Q: What is the starting design, and how does it sit on its target, a bacterial AlpA family phage regulatory protein?

Target: MAQRKPSFPEFGFVRLPQILACIPICESAWWEGCRTGRYPKPVKLGPRTTAWRVEDIRELIERLGNGEANVR

Starting antibody Fv: VH: QVQLVQSGAEVKKPGASVKVSCKASGYTFTDYDMNWVRQAPRQGLEWMGMIIPEPGETRYAQKFKDRVTMTRDTSTSTVYMELSSLRSEDTAVYYCARMISDEDDDEPSGYWGQGTLVTVSS VL: DIVMTQTPLSLSVTPGQPASISCRSSESLVDDDDDQDLYWYLHKPGQPPQLLIYLASNRFSGVPDRFSGSGSGTDFTLKISRVEAEDVGVYYCMQALEWPVTFGGGTKVEIK

Structure prediction before any mutation:
Amino acid sequence: MAQRKPSFPEFGFVRLPQILACIPICESAWWEGCRTGRYPKPVKLGPRTTAWRVEDIRELIERLGNGEANVR
Amino acid sequence: QVQLVQSGAEVKKPGASVKVSCKASGYTFTDYDMNWVRQAPRQGLEWMGMIIPEPGETRYAQKFKDRVTMTRDTSTSTVYMELSSLRSEDTAVYYCARMISDEDDDEPSGYWGQGTLVTVSS
Amino acid sequence: DIVMTQTPLSLSVTPGQPASISCRSSESLVDDDDDQDLYWYLHKPGQPPQLLIYLASNRFSGVPDRFSGSGSGTDFTLKISRVEAEDVGVYYCMQALEWPVTFGGGTKVEIK
Repeated sequence: MAQRKPSFPEFGFVRLPQILACIPICESAWWEGCRTGRYPKPVKLGPRTTAWRVEDIRELIERLGNGEANVR
Repeated sequence: QVQLVQSGAEVKKPGASVKVSCKASGYTFTDYDMNWVRQAPRQGLEWMGMIIPEPGETRYAQKFKDRVTMTRDTSTSTVYMELSSLRSEDTAVYYCARMISDEDDDEPSGYWGQGTLVTVSS
Repeated sequence: DIVMTQTPLSLSVTPGQPASISCRSSESLVDDDDDQDLYWYLHKPGQPPQLLIYLASNRFSGVPDRFSGSGSGTDFTLKISRVEAEDVGVYYCMQALEWPVTFGGGTKVEIK
């Protein structure tokens, strides 16, 4: 079934597919970064729902774009 | 193959505490939440709560919130459920279960421990 | 909390005949991916619960194809096309849309 997902919102939370559309790395590398602290820790919003605060992802994107971090 | 192996049966008196362990193997322990479900005699299944192994965050059903503590030891891939102030109605089989997968995970999860009978009697 | 209501409370089925179990939730179980966060379990005495159906209609690995799940929103059905002796036990539906995770009251299936 085709999914209608919102664009990257200005506030709130994003799920993994939205992040990977903006930070083009594989899923396993993302999770490893979350475990090691390179990437923001997730928030559980429900039994099946893991998300990240948008402001944390925007901050990461700024650091990556400024050369203050790398995806590896 | 995923395996969840629980500690053995316990007999307790009212007012005591019990701590049940659940050792996981066959998968990356920190990638999946662990749930605790119990069944009292002649009753249905009842979700007690869950633990996210990294960083150890928990969610408890309101009924148990003041009496249950779930913890884990990532070095041994083991989760623990401790229930305090035991009453006779806490007599039940307690299960750990990796039974819920994330919306963004394609793999279903339906793995349960063998169960631990806790009997509370005076 | 989402209340899960199962009917019937028990079924007595002639071997080889079909069985149908209903589960109704107090709220829609549709998630953000348009999946139904509804699961079916079989609990046999002396064994842990075994998953039969995930996300309303998908059979779990190793589950015989005589088991099927259907439904959407608040109304769900588990069907067994031909009941066998090994299918005896208590069937539970479970929702995993929101905390707390909740189960239906169970449906006991036995052979007559």

A: All structures and binding outcomes here are computational estimates, and none has been measured. Numbering runs sequentially along each chain.

The antibody meets a basic surface with acidic loops. Light-chain Asp31 and Asp37 form salt bridges with target Arg48, while heavy-chain Glu103 and Asp104 and light-chain Asp33 pair with target Arg15. Heavy-chain Asp31 and Asp33 pair with target Arg35 and Lys44, respectively. Light-chain Trp99 lies along the target from Lys44 to Pro47.

Q: What happens in the opening round, with heavy-chain Ile52→Val + light-chain Leu55→His?

A: Predicted binding is weaker. The valine in CDR-H2 still touches target Lys44, and the histidine in CDR-L2 adds a hydrogen bond to target Arg48, but heavy-chain Arg59 loses its hydrogen bond to the Lys44 backbone. Neither substitution can be blamed alone, and both are dropped.

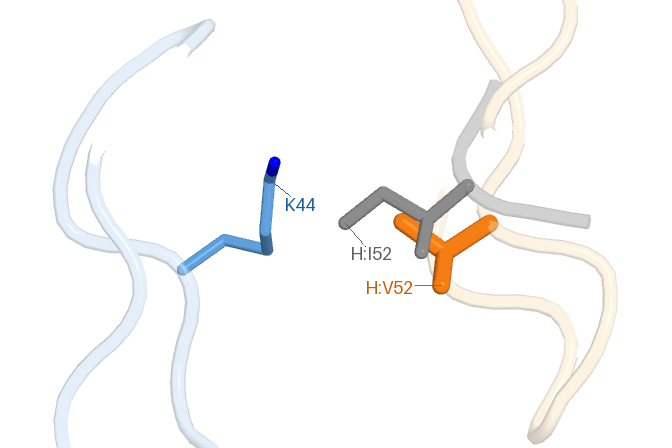
Heavy-chain Ile52→Val beside target Lys44, with the old side chain gray, the new one orange and the target blue. Only one of the repeated predictions is pictured each time, with dashes for its possible hydrogen bonds; a bond that most other predictions lack is treated as absent in the text.

Q: And light-chain Trp99→Phe?

A: This brings a predicted loss, so tryptophan stays. The smaller ring in CDR-L3 still covers target Gly46 and Pro47 but no longer reaches Lys44 or Leu45, suggesting that the breadth of the indole matters.

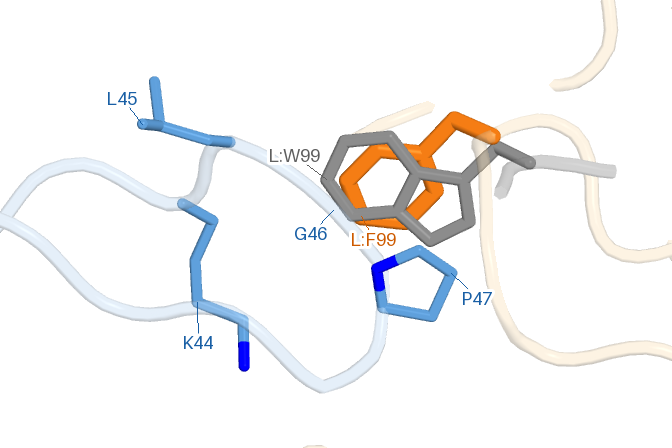
Light-chain Trp99→Phe with target Lys44 through Pro47.

Q: What about light-chain Asp37→Tyr?

A: Predicted binding is far weaker, and the substitution is discarded. The aspartate in CDR-L1 rests against target Arg48 and complements its charge. With tyrosine, the complex cannot be modelled reliably, so crowding by the bulky ring is only a possible explanation.

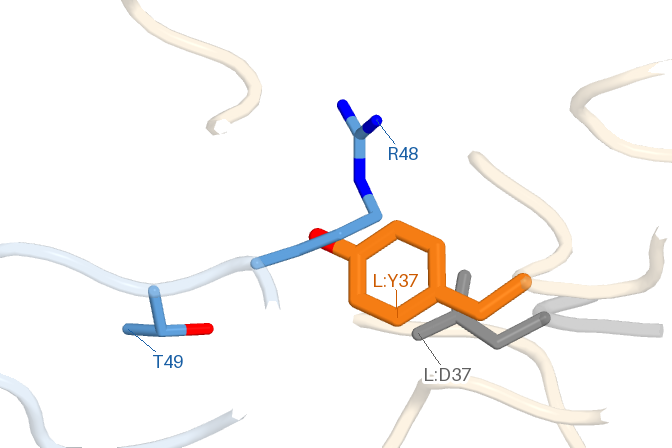
Light-chain Asp37→Tyr with target Arg48 and Thr49.

Q: How does heavy-chain Glu103→Asp fare?

A: It weakens predicted binding, leaving the starting design in place. This CDR-H3 residue keeps its salt bridge to target Arg15 and its backbone hydrogen bond with Arg48, but loses its hydrogen bond to Thr49 and its close fit against Thr49 and Arg15. With charge unchanged, shorter reach is the likely cause.

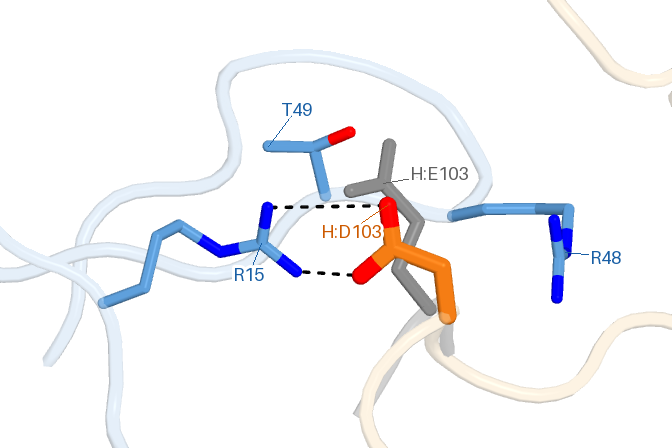
Heavy-chain Glu103→Asp with target Arg15, Arg48 and Thr49.

Q: What does heavy-chain Asp31→Arg do?

A: It gives a predicted gain and becomes the best design so far. This CDR-H1 position gives up its salt bridge with target Arg35 and settles against target Trp31, while heavy-chain Glu54 gains a salt bridge to target Lys41. Arginine's long chain and flat tip suit an aromatic neighbour, and the new contacts apparently outweigh the old one.

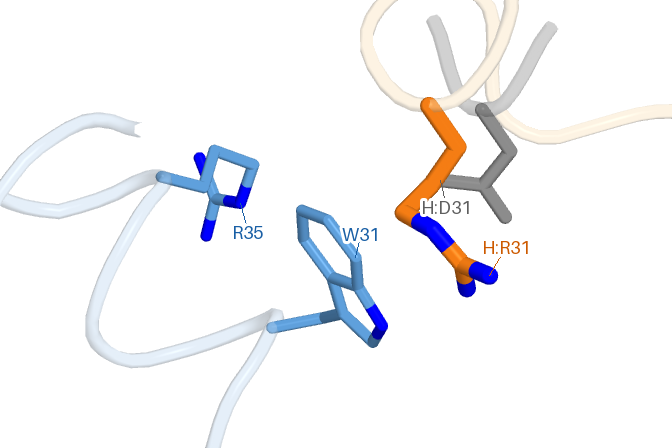
Heavy-chain Asp31→Arg with target Trp31 and Arg35.

Q: From there, what about light-chain Trp99→Gln?

A: The predicted loss is large, and tryptophan is retained. Of the target stretch from Lys44 to Pro47, glutamine touches only the proline, and light-chain Val101 loses its own contact there. A narrow polar side chain seems a poor replacement for a broad ring.

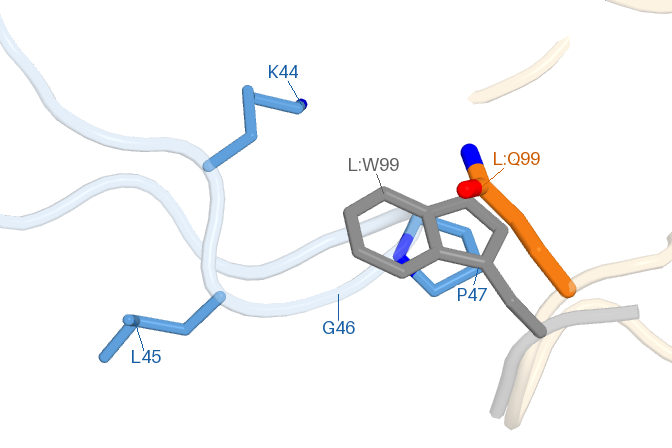
Light-chain Trp99→Gln with target Lys44 through Pro47.

Q: What comes of heavy-chain Pro55→Phe + Glu103→Lys?

A: Predicted binding is stronger, and both carry forward. Where proline has no steady contact, phenylalanine in CDR-H2 lies against target Lys41 and Pro42, whose hydrocarbon portions suit a ring. The new lysine keeps the hydrogen bonds to target Thr49 and the Arg48 backbone, but replaces the Arg15 salt bridge with neighbouring positive charges.

Heavy-chain Glu57 takes over the target Lys41 salt bridge from heavy-chain Glu54, which now touches target Arg35, and heavy-chain Asp105 comes near the similarly charged target Glu27. The ring may offset these repulsions, but neither substitution is tested alone.

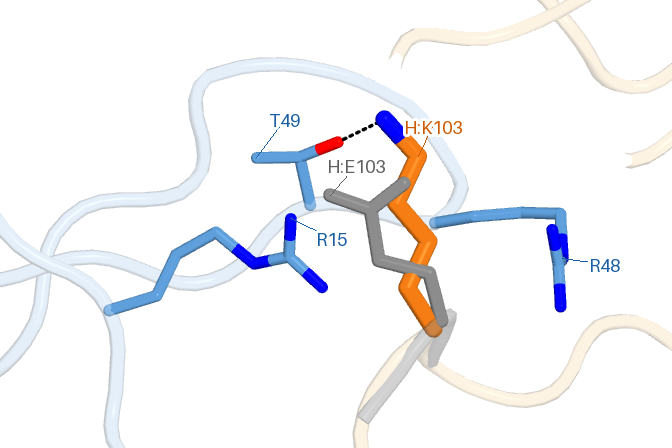
Heavy-chain Glu103→Lys with target Arg15, Arg48 and Thr49.

Q: And heavy-chain Met50→Glu?

A: Predicted binding is about the same, so methionine stays. It only grazes target Lys44 from CDR-H2, whereas glutamate forms a salt bridge there. However, heavy-chain Glu57 loses its bridge to target Lys41, which may cancel the benefit.

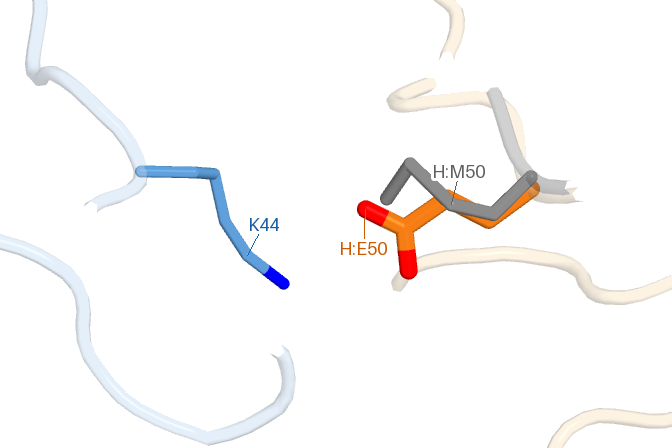
Heavy-chain Met50→Glu beside target Lys44.

Q: How does light-chain Trp99→Leu compare?

A: Predicted binding is weaker, and leucine is not kept. It reaches only target Pro47, which light-chain Val101 stops touching. Heavy-chain Glu57 also loses its salt bridge, although heavy-chain Asp105 moves clear of target Glu27. Hydrophobic character alone appears insufficient here.

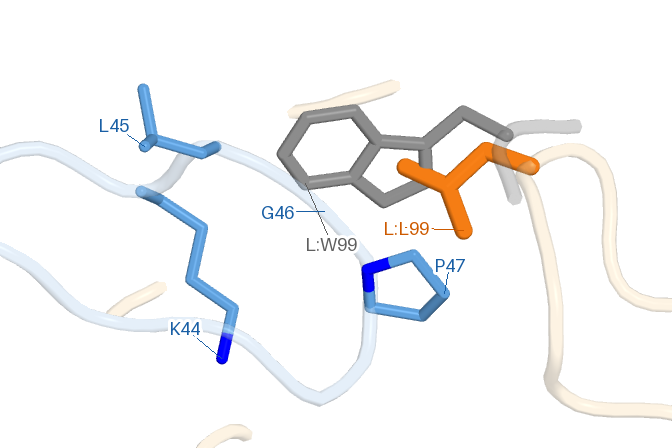
Light-chain Trp99→Leu with target Lys44 through Pro47.

Q: And light-chain Trp99→Glu?

A: That is a predicted loss too, so tryptophan remains. Glutamate touches only target Pro47 and makes no salt bridge with Lys44. Like the other replacements, it probably covers too little of this stretch.

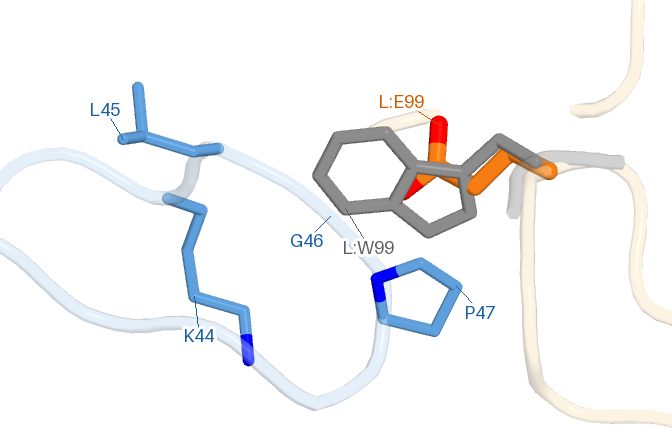
Light-chain Trp99→Glu with target Lys44 through Pro47.

Q: What happens with heavy-chain Glu54→Met?

A: Predicted binding strengthens, making this the best design so far. Glutamate in CDR-H2 touches only target Arg35, while methionine nestles against Trp31, Cys34 and Arg35. Heavy-chain Phe55 now reaches target Cys34 too, though light-chain Val101 loses target Pro47. A flexible nonpolar side chain plausibly fits this partly hydrophobic helix face better than a carboxylate.

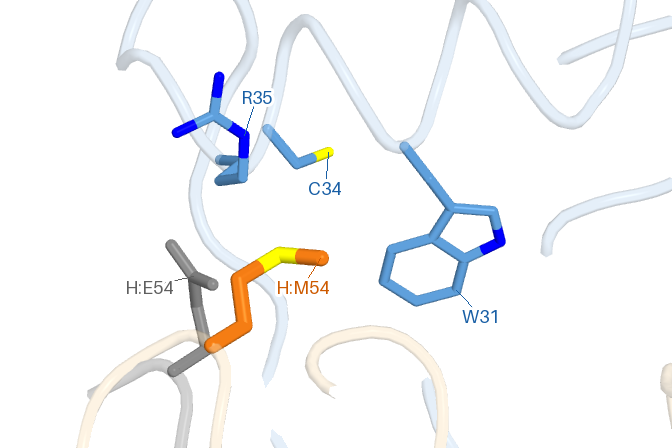
Heavy-chain Glu54→Met with target Trp31, Cys34 and Arg35.

Q: What about heavy-chain Asp104→Ser + light-chain Asp33→Gln?

A: The pair produces a predicted loss and is dropped. Both aspartates, in CDR-H3 and CDR-L1, form salt bridges with target Arg15. Serine makes no lasting contact, giving up target Pro17 as well, and glutamine only brushes Arg15. Heavy-chain Lys103 also stops resting on that arginine. Light-chain Asp32 picks up a bridge to it, apparently without making up the difference.

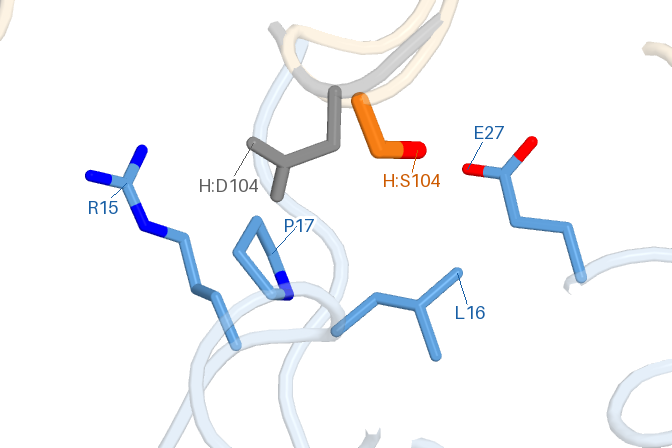
Heavy-chain Asp104→Ser with target Arg15, Leu16, Pro17 and Glu27.

Q: And light-chain Leu97→Gly?

A: Predicted binding is essentially unchanged, and leucine stays. Either residue at this CDR-L3 position merely skims target Pro47, so the side chain probably contributes little to the interface.

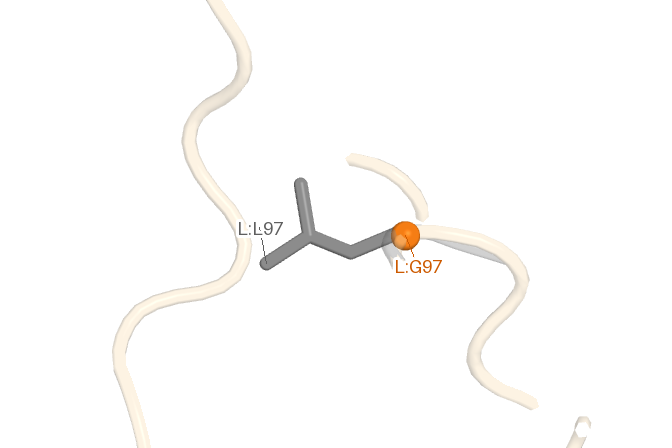
Light-chain Leu97→Gly, with no target residue near enough to draw.

Q: How does the round with heavy-chain Phe55→Tyr + light-chain Asp37→Gln go?

A: Predicted binding stays about level, and neither is adopted. Tyrosine keeps target Lys41 and Pro42 but loses Cys34, while glutamine replaces the salt bridge to target Arg48 with a hydrogen bond. Light-chain Asp31 also loses its bridge to that arginine, and heavy-chain Lys103 its hydrogen bond to target Thr49. The contacts do not explain why this costs so little.

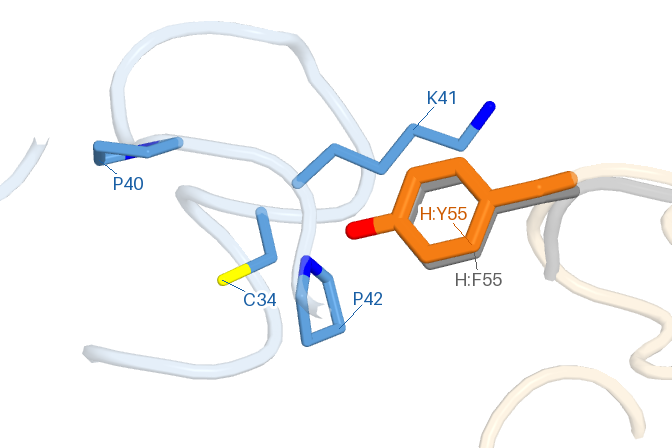
Heavy-chain Phe55→Tyr with target Cys34, Pro40, Lys41 and Pro42.

Q: What about heavy-chain Ile100→Val + Ser101→Tyr?

A: There is no clear predicted gain or loss, so both are left out. In CDR-H3, valine keeps target Pro47 but loses Arg48, while tyrosine leans on Arg48 and preserves the backbone hydrogen bond to it. One contact may simply replace the other.

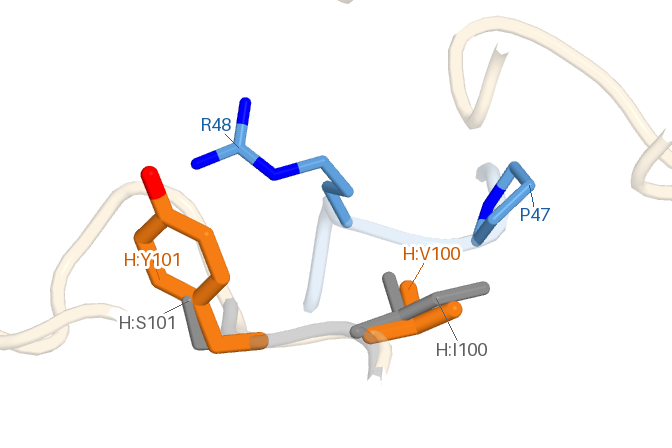
Heavy-chain Ile100→Val + Ser101→Tyr with target Pro47 and Arg48.

Q: And heavy-chain Asp33→Ile + Phe55→Val?

A: Predicted binding is much weaker, and the pair is rejected. Isoleucine in CDR-H1 touches target Lys44 and Gly46 but cannot form the aspartate's salt bridge. The antibody shifts, and valine meets target Phe13 instead of Cys34, Lys41 and Pro42. Heavy-chain Arg31 and Met54 leave target Trp31, the arginine moving to Lys41, Pro42 and Lys44, and heavy-chain Ile52 loses target Lys44. Removing the charge and the ring together may unseat these loops, but their shares cannot be separated.

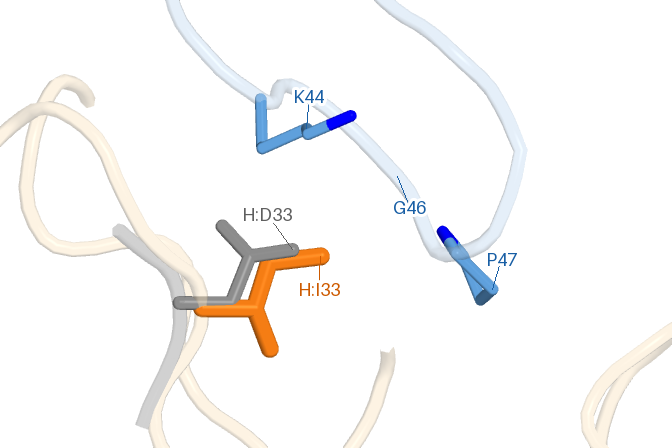
Heavy-chain Asp33→Ile with target Lys44, Gly46 and Pro47, the old antibody overlaid on the new pose.

Q: What does heavy-chain Asp33→Glu do?

A: Predicted binding hardly changes, and aspartate stays. Glutamate preserves the salt bridge to target Lys44, though heavy-chain Ile100 loses touch with target Pro47. Either acid seems to serve.

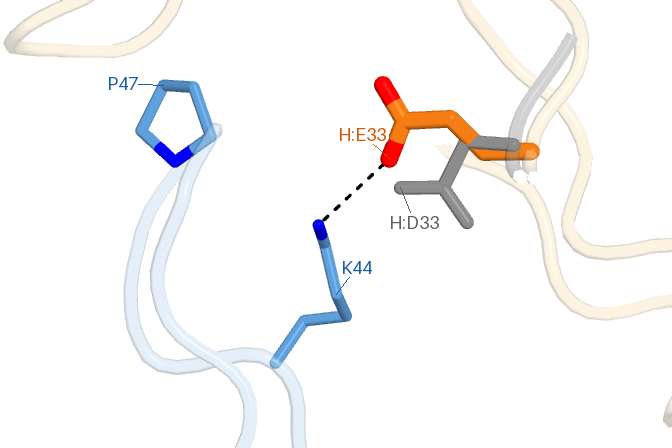
Heavy-chain Asp33→Glu with target Lys44 and Pro47.

Q: Which design is best overall?

A: It carries heavy-chain Asp31→Arg + Glu54→Met + Pro55→Phe + Glu103→Lys, with the light chain unchanged. Its predicted binding is far stronger than the starting design's, and its interface is modelled with confidence.

Final design: VH: QVQLVQSGAEVKKPGASVKVSCKASGYTFTRYDMNWVRQAPRQGLEWMGMIIPMFGETRYAQKFKDRVTMTRDTSTSTVYMELSSLRSEDTAVYYCARMISDKDDDEPSGYWGQGTLVTVSS VL: DIVMTQTPLSLSVTPGQPASISCRSSESLVDDDDDQDLYWYLHKPGQPPQLLIYLASNRFSGVPDRFSGSGSGTDFTLKISRVEAEDVGVYYCMQALEWPVTFGGGTKVEIK

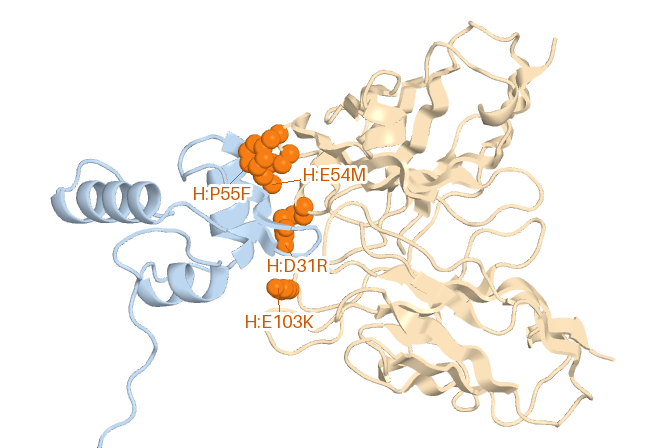
The final complex, with the target pale blue, the antibody pale orange and the substituted side chains as orange spheres.

Q: So what does this target want from a binder?

A: The predictions favor acidic partners for its basic residues: heavy-chain Asp33 or Glu33 for target Lys44, heavy-chain Asp104 and light-chain Asp33 for target Arg15, and light-chain Asp31 and Asp37 for target Arg48. They also favor broad contact, with light-chain Trp99 along target Lys44 to Pro47, and heavy-chain Arg31, nonpolar Met54 and an aromatic residue at 55 across the target patch of Trp31, Cys34, Lys41 and Pro42. At heavy-chain 103, reach may matter more than charge.

They argue against shrinking light-chain Trp99, placing tyrosine at light-chain 37, shortening heavy-chain 103, removing the acids around target Arg15, or replacing heavy-chain Asp33 and Phe55 together with aliphatic residues. A new salt bridge need not bring a predicted gain when another is lost with it.